# Designing a nanobody against an SCP2 domain-containing protein

The target is an SCP2 domain-containing protein from Pseudomonadota.

Target sequence: MSLHPELAEHIEQAFPGRLAAPPQVAQDALTLILDNGVMLTVHYAAEDAYSLRWRTGLGPDAAEMGIDTAPTHPELATAPNHLHLDDGRVVPDPVTRVGANAAANLAALVEALLHDPLMKDKTA

Starting nanobody, numbered sequentially along the chain: EVQLVESGGGVVQPGGSLRLSCAASGFTLSSYTMYWYRQAAGIERELIASINRDGHTYYVDSVKGRFTISRDNSENTMYLQMNSLRAEDTGLYYCAKLNMEAVKNLVKDTDENFVWGQGTLVTVSS

This is the structural model for those sequences.
């Protein structure tokens, strides 16, 4: 069963007044639109398998940032999970922990994005 | 038909004030999150402020404390009061509303996830 409906309900309850629209669950994804212009797309298959992508810019060429669990960067301290920055660098994930509760991970990310959408403080 | 019409732009000296208006038609403005974006020459539009359906407001750091977003439900109009204007505030100012059909269809071009007004020009110069 998909985790996305339960995650949508949790986020809506945890962040009253900070979502620009109700969470959207469609096409096996969860879309969250934050009041600061962040559009976050959530694919959460399991506690150790997720892809969390977001944009703050406009247009088809706007850079995308994201956290995912693909085992493509085994050298990073947080492997398998890692953060893709807007400039193309891949760094250790400062937000989520593989195996943690999905709602807790997603809430931590939403909290971080409401404060610092480009992750400048966490990756400085 | 959904339409957004901005007005109130003009030329002002640094330190001056302007109030922008965004008149909405075809929908009830207070039922949606509404946004102000600005676009300086050669730069993509950037979000500067928003007001949620429940009245919560957001401002980017560069305008916080100087700009105030508000709305008047009886006029179906959103406002941006801009005080202590600086040269870097020069640009086209747009109001925007989410296009929920595009959002629900996961349209990748985020610009298409909004309905835009035509823009109103603000020039801050001595």
């Amino acid at each position: 069963m998909s985790l996305h409906p339960e995650l949508a309900e949790h986020i809506e309850q945890a962040f009253p007044g900070r979502l620009a629209a109700p969470p959207q669950v469609a096409q096996d994804a969860l879309t969250l639109i934050l009041d600061n212009g962040v559009m976050l797309t959530v694919h959460y298959a399991a506690e150790d398998a997720y892809s969390l992508r977001w944009r703050t810019g406009l247009g088809p060429d706007a850079a995308e940032m994201g956290i995912d669990t693909a085992p493509t960067h085994p050298e990073l301290a947080t492997a398998p999970n890692h953060l893709h920055l807007d400039d193309g660098r891949v760094v250790p994930d400062p937000v989520t922990r593989v195996g943690a509760n999905a709602a807790a991970n997603l809430a931590a990310l939403v909290e971080a994005l409401l404060h610092d959408p480009l992750m400048k403080d966490k990756t400085a | 038909e959904v339409q957004l019409v901005e007005s109130g732009g003009g030329v002002v000296q640094p330190g001056g004030s302007l109030r922008l208006s965004c008149a909405a038609s075809g929908f009830t403005l207070s039922s949606y999150t509404m946004y102000w974006y600005r676009q300086a020459a050669g730069i993509e539009r950037e979000l500067i402020a928003s007001i949620n359906r429940d009245g919560h407001t957001y401002y980017v750091d560069s305008v916080k404390g100087r700009f105030t977003i508000s709305r008047d439900n009886s006029e179906n109009t959103m406002y941006l009061q801009m005080n202590s204007l600086r040269a870097e505030d020069t640009g086209l100012y747009y109001c925007a509303k989410l296009n929920m059909e595009a959002v629900k269809n996961l349209v990748k071009d985020t610009d298409e996830n909004f309905v835009w007004g035509q823009g109103t020009l603000v020039t801050v110069s001595s």

All structures and binding effects here come from computation, not experiment.

## CDR3 and CDR1

Problem: In the starting design, our first reference, binder Met100 in CDR3 rests against target Ala21 and Gln24. What does M100N do?

Solution: This variant is expected to be a much weaker binder, and the edit is dropped. No reliable binding pose emerges. Short, polar asparagine probably cannot replace methionine's nonpolar packing.

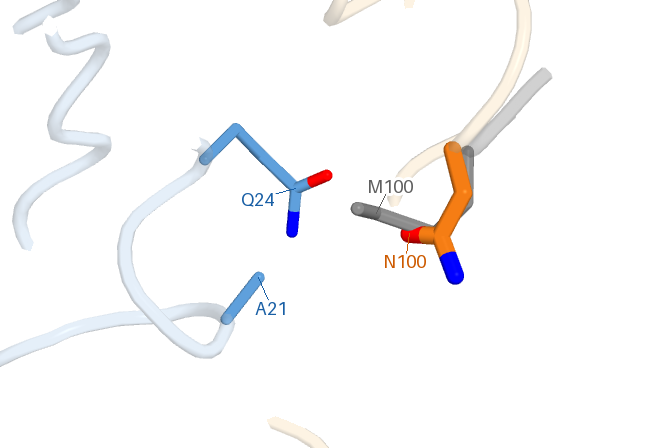
M100N beside target Ala21 and Gln24, with the old side chain gray, the new one orange and target residues blue. Each close-up shows one of several predicted models, with close polar atoms joined by dashes; some don't hold up in repeat predictions, and the text doesn't count them.

Problem: Binder Asn113 in CDR3 lies against target Met39. How does N113L fare?

Solution: A weaker binder is expected, so the reference stands. Leucine meets target Leu58 instead, the pose shifts, and binder Tyr37 and Arg45 lose Leu58. In this background, the rearrangement may cost more than it gains.

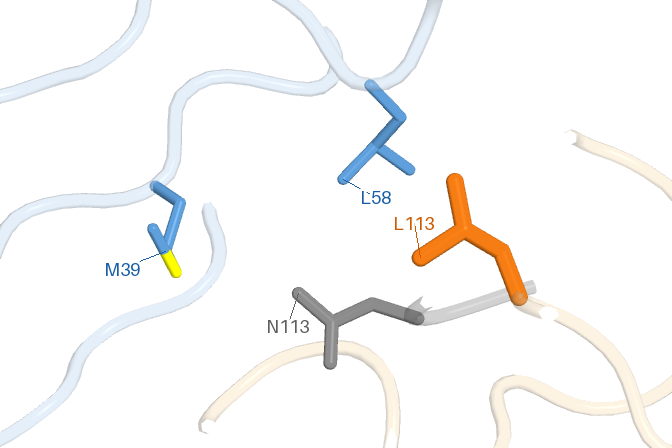
N113L with target Met39 and Leu58.

Problem: Binder Tyr32 in CDR1 has no consistent contact, while Lys104 in CDR3 touches target Gln24. What follows from Y32D with K104E?

Solution: The variant is expected to be a stronger binder and becomes the reference. Asp32 also lacks a consistent contact, and Glu104 only grazes Gln24. Binder Thr33 and Asn52 gain contacts with target Asp35, including a hydrogen bond from Asn52, while some others disappear. The benefit may be indirect, and neither edit can be credited alone.

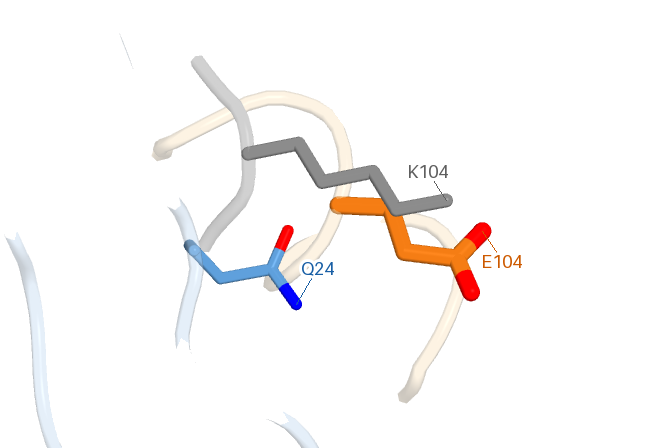
K104E beside target Gln24.

Problem: Binder Tyr35 in CDR1 brushes target Ala20, Leu34, Asp35 and Gly37. Binder Glu104 grazes target Gln24, and binder Asp111 skims target Leu58 and Gly59. What happens with Y35T, E104H and D111E?

Solution: Expect a much weaker binder, leaving the reference unchanged. The nanobody cannot be placed reliably. Tyrosine's ring may support the interface more than its light contacts suggest, though either other edit could be responsible.

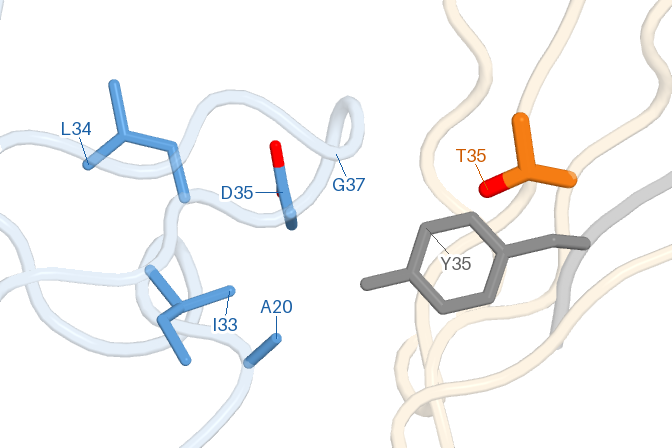
Y35T among target Ala20, Leu34, Asp35 and Gly37.

## CDR3 along the target's strands

Problem: Binder Leu106 sits against target Gln24. What is the effect of L106Q?

Solution: The variant is expected to be a weaker binder and is set aside. Gln106 makes only glancing contact with target Ala26, suggesting that a nonpolar side chain fits this strand better.

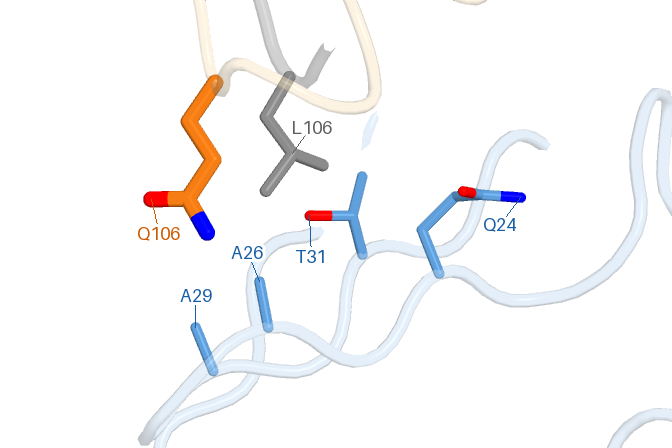
L106Q near target Gln24 and Ala26.

Problem: Binder Val107 has no regular partner on the target. What does V107F change?

Solution: A much weaker binder is expected, so valine stays. The ring reaches target Thr41, Trp54, Arg55 and Glu64, but binder Thr33 loses target Asp35. Added bulk may disturb the fit elsewhere.

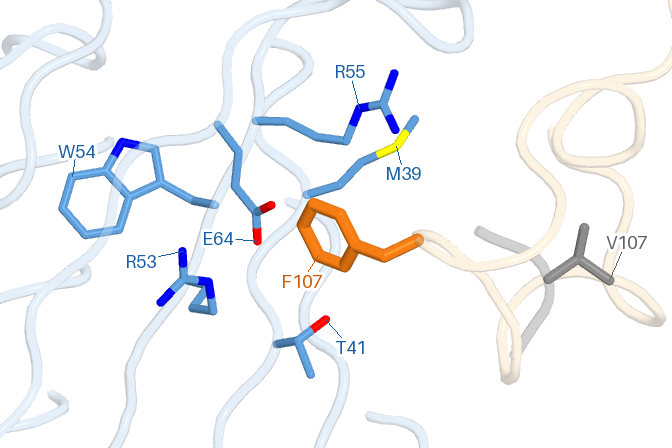
V107F near target Thr41, Trp54, Arg55 and Glu64, with the old binder overlaid on the new pose.

## Around target Met39 and Leu58

Problem: In CDR3, Thr110 touches target Met39 and hydrogen-bonds to the backbone of target Gly59, while binder Phe114 rests on target Leu58. How does T110D with F114L compare?

Solution: The pair is expected to give a weaker binder and is not kept. Asp110 meets target Pro60 and forms a salt bridge with target Arg55, and Leu114 retains Leu58. However, the pose shifts and binder Asn52 loses its hydrogen bond to target Asp35, which may outweigh the new charge pair.

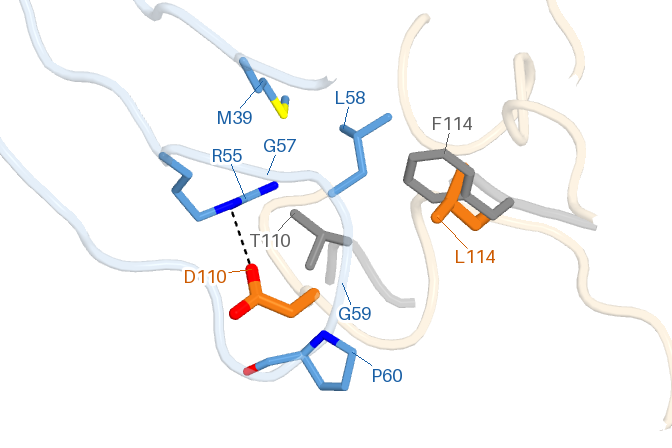
T110D and F114L with target Arg55, Leu58, Gly59 and Pro60.

Problem: Binder Leu98 in CDR3 contacts target Ala20 and Ile33, and binder Phe114 contacts target Leu58. What about L98W with F114I?

Solution: This variant is expected to be a far weaker binder, and both edits are discarded. Ile114 keeps Leu58, while Trp98 leaves Ala20 and spans target Ile33, Met39 and Leu58. The nanobody moves, and its Thr33 and Asn52 lose target Asp35. Tryptophan may be too large, although its effect is not isolated.

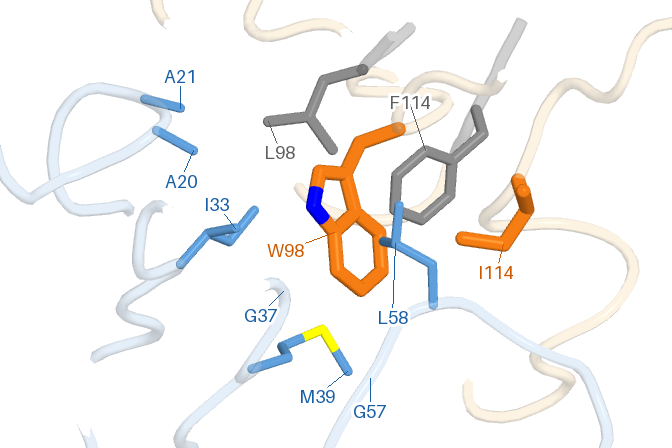
L98W and F114I with target Ala20, Ile33, Met39 and Leu58.

Problem: In the current reference, binder Asn113 only grazes target Met39. What does N113L do here?

Solution: This time a stronger binder is expected, and the variant becomes the reference. Leu113 also only grazes Met39. Binder Lys108 gains a backbone hydrogen bond to target Arg55, and binder Trp116 loses target Leu58. These contacts do not clearly explain the gain, but the reversal suggests that leucine's value depends on Y32D, K104E or both.

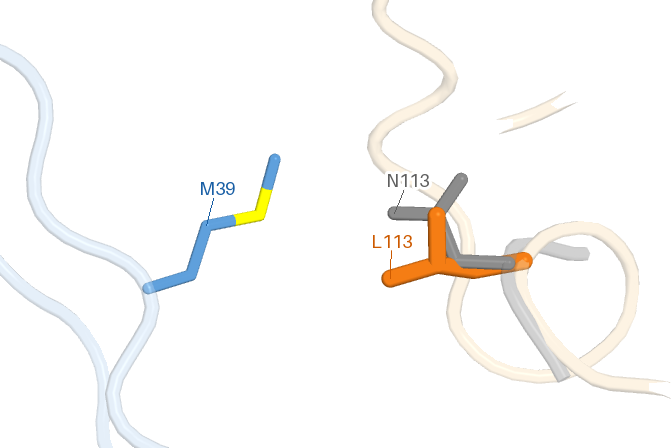
N113L beside target Met39.

## CDR1 and target Asp35

Problem: Binder Thr33 lies against target Ala20 and Asp35, binder Tyr35 skims the same patch, and binder Glu104 brushes target Gln24. What results from T33F, Y35R and E104L?

Solution: The expected result is a much weaker binder, so the reference holds. No dependable pose is found. Crowding near Asp35 is plausible, and both variants that replace Tyr35 fare badly, but each carries other edits.

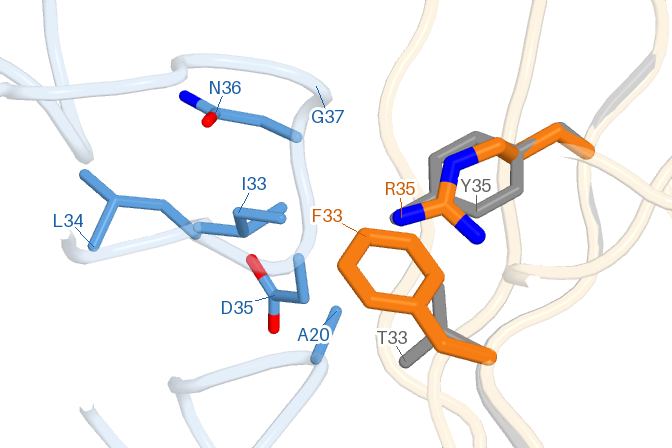
T33F and Y35R overlaid on the reference pose, near target Ala20, Leu34 and Asp35.

## CDR3 near target Arg55

Problem: Binder Met100 touches target Ala21, and binder Lys108 hydrogen-bonds through its backbone to target Arg55. How do M100L and K108R fare together?

Solution: The variant is expected to be a comparable binder and is not adopted. Leu100 keeps Ala21, consistent with a preference for nonpolar packing there. Arg108 puts a positive charge close to the positive Arg55, with no evident net penalty for the pair of edits.

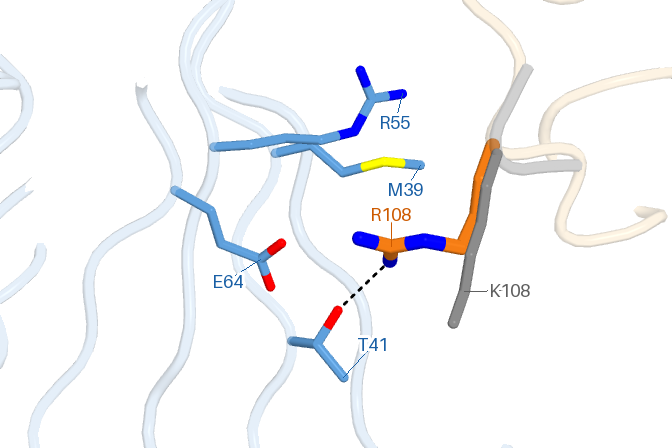
K108R near target Arg55 and Glu64.

Problem: Binder Leu29 in CDR1 and Phe114 currently lack stable contacts, while binder Lys108 has its backbone bond to target Arg55. What do L29F, K108E and F114L do?

Solution: Together they are expected to make a stronger binder, which becomes the reference. Phe29 and Glu108 have no stable contacts, but Leu114 meets target Leu58. Binder Tyr35, Tyr37 and Thr110 gain packing against target Leu58, Gly57 and Arg55, respectively. A closer fit to this loop and less positive charge near Arg55 may both help, though the edits cannot be separated.

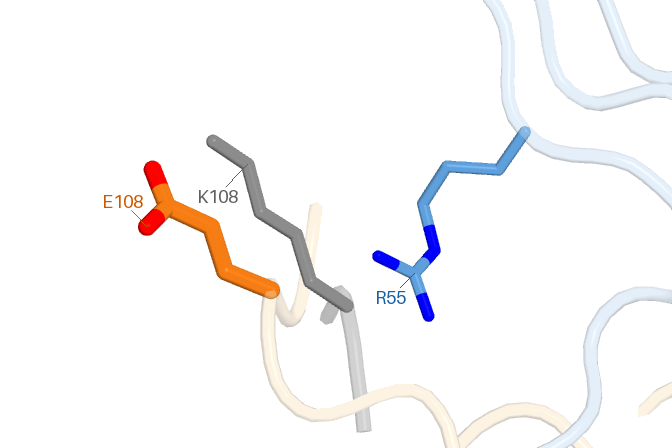
K108E with target Arg55.

Problem: Binder Thr110 now leans on target Arg55 and hydrogen-bonds to the backbone of target Gly59. What does T110V do?

Solution: A similarly strong binder is expected, and threonine stays. Valine loses the hydrogen bond but contacts target Leu58 and Gly59. Packing by a side chain of similar size may compensate.

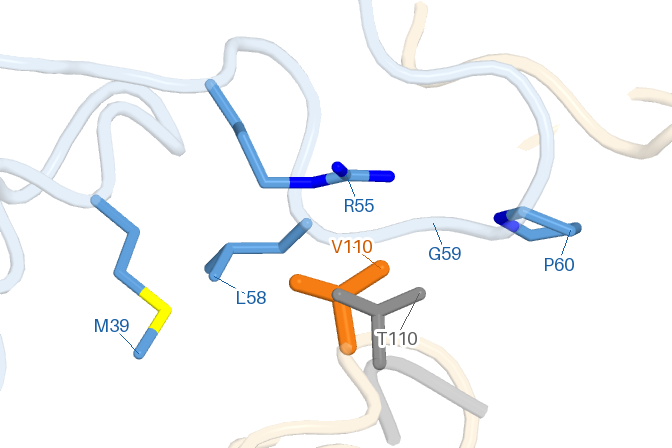
T110V with target Arg55, Leu58 and Gly59.

## CDR3 from target Gly59 to Ile33

Problem: Binder Leu98 touches target Ala20 and Ile33, and binder Thr110 engages target Arg55 and Gly59. What follows from L98M with T110W?

Solution: This variant is expected to be a weaker binder and is dropped. Met98 keeps only Ile33, and Trp110 spreads over target Met39, Leu58, Gly59 and Pro60. Binder Tyr35 loses Leu58, while binder Glu44 approaches target Asp61. Lost packing and repulsion between these acids may both contribute.

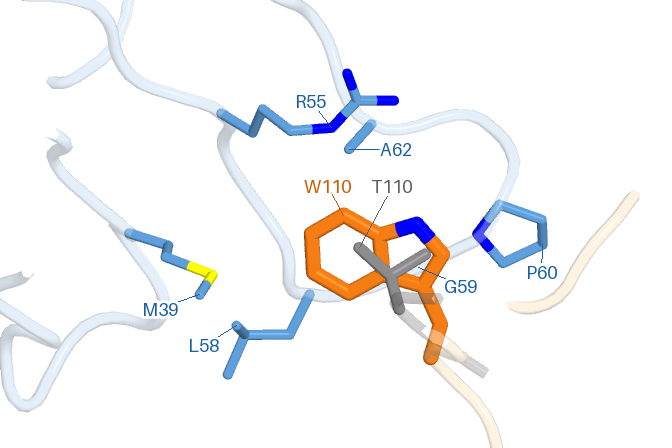
T110W with target Met39, Leu58, Gly59 and Pro60.

Problem: Binder Val103 sits against target Gln24 and Ile33. How does V103T compare?

Solution: Expect a binder of about equal strength, so the reference remains. Threonine keeps Ile33 and meets target Ala21, probably tolerated because it resembles valine in shape. Binder Tyr37 moves its hydrogen bonding from the backbone of target Gly57 to that of Leu58 and Gly59.

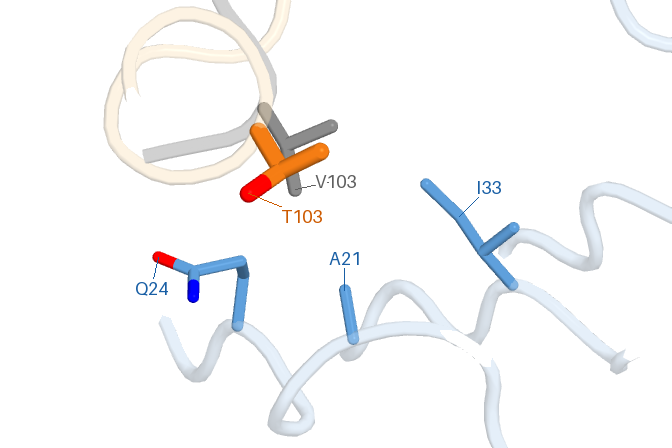
V103T with target Ala21, Gln24 and Ile33.

## What this target wants from a binder

The best design carries L29F, Y32D, K104E, K108E, N113L and F114L. It is expected to be a much stronger binder than the start, and its interface is modelled with confidence.

Final sequence: EVQLVESGGGVVQPGGSLRLSCAASGFTFSSDTMYWYRQAAGIERELIASINRDGHTYYVDSVKGRFTISRDNSENTMYLQMNSLRAEDTGLYYCAKLNMEAVENLVEDTDELLVWGQGTLVTVSS

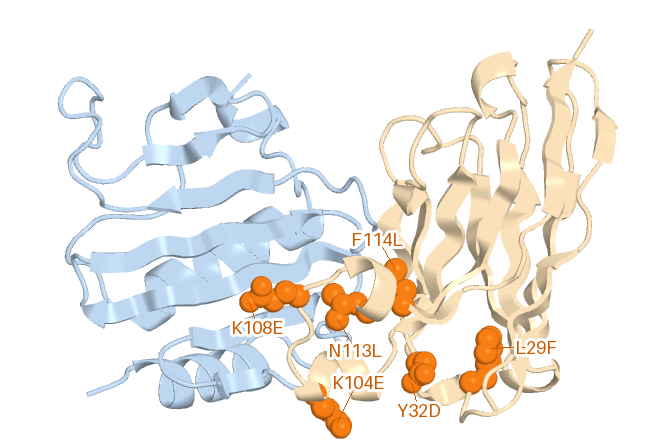
The final complex, with the target pale blue, the binder pale orange and side chains that differ from the start as orange spheres.

The predictions favor moderately sized nonpolar side chains in CDR3. Binder Leu98, Met100, Val103 and Leu106 cover target Ala20, Ala21, Gln24, Ala26 and Ile33. Binder Leu113 and Leu114 meet target Met39 and Leu58, although each also appears in a less favored variant. Either valine or threonine suits binder positions 103 and 110.

Polar contacts complete the modelled interface. Binder Ser50 and Asn52 hydrogen-bond to target Asp35, binder Tyr37 bonds to the backbone of target Gly57, and binder Asp61 forms a salt bridge with target Lys120. Acidic residues at binder positions 32, 104 and 108 accompany predicted gains, but none is tested alone.

The predictions disfavor polar amides at binder positions 100 and 106 and phenylalanine at 107. Less certainly, because the edits come in groups, they argue against tryptophan at 98 or 110 and against replacing binder Thr33 or Tyr35. They favor preserving the fit around target Asp35 and Leu58 over adding contacts at its expense.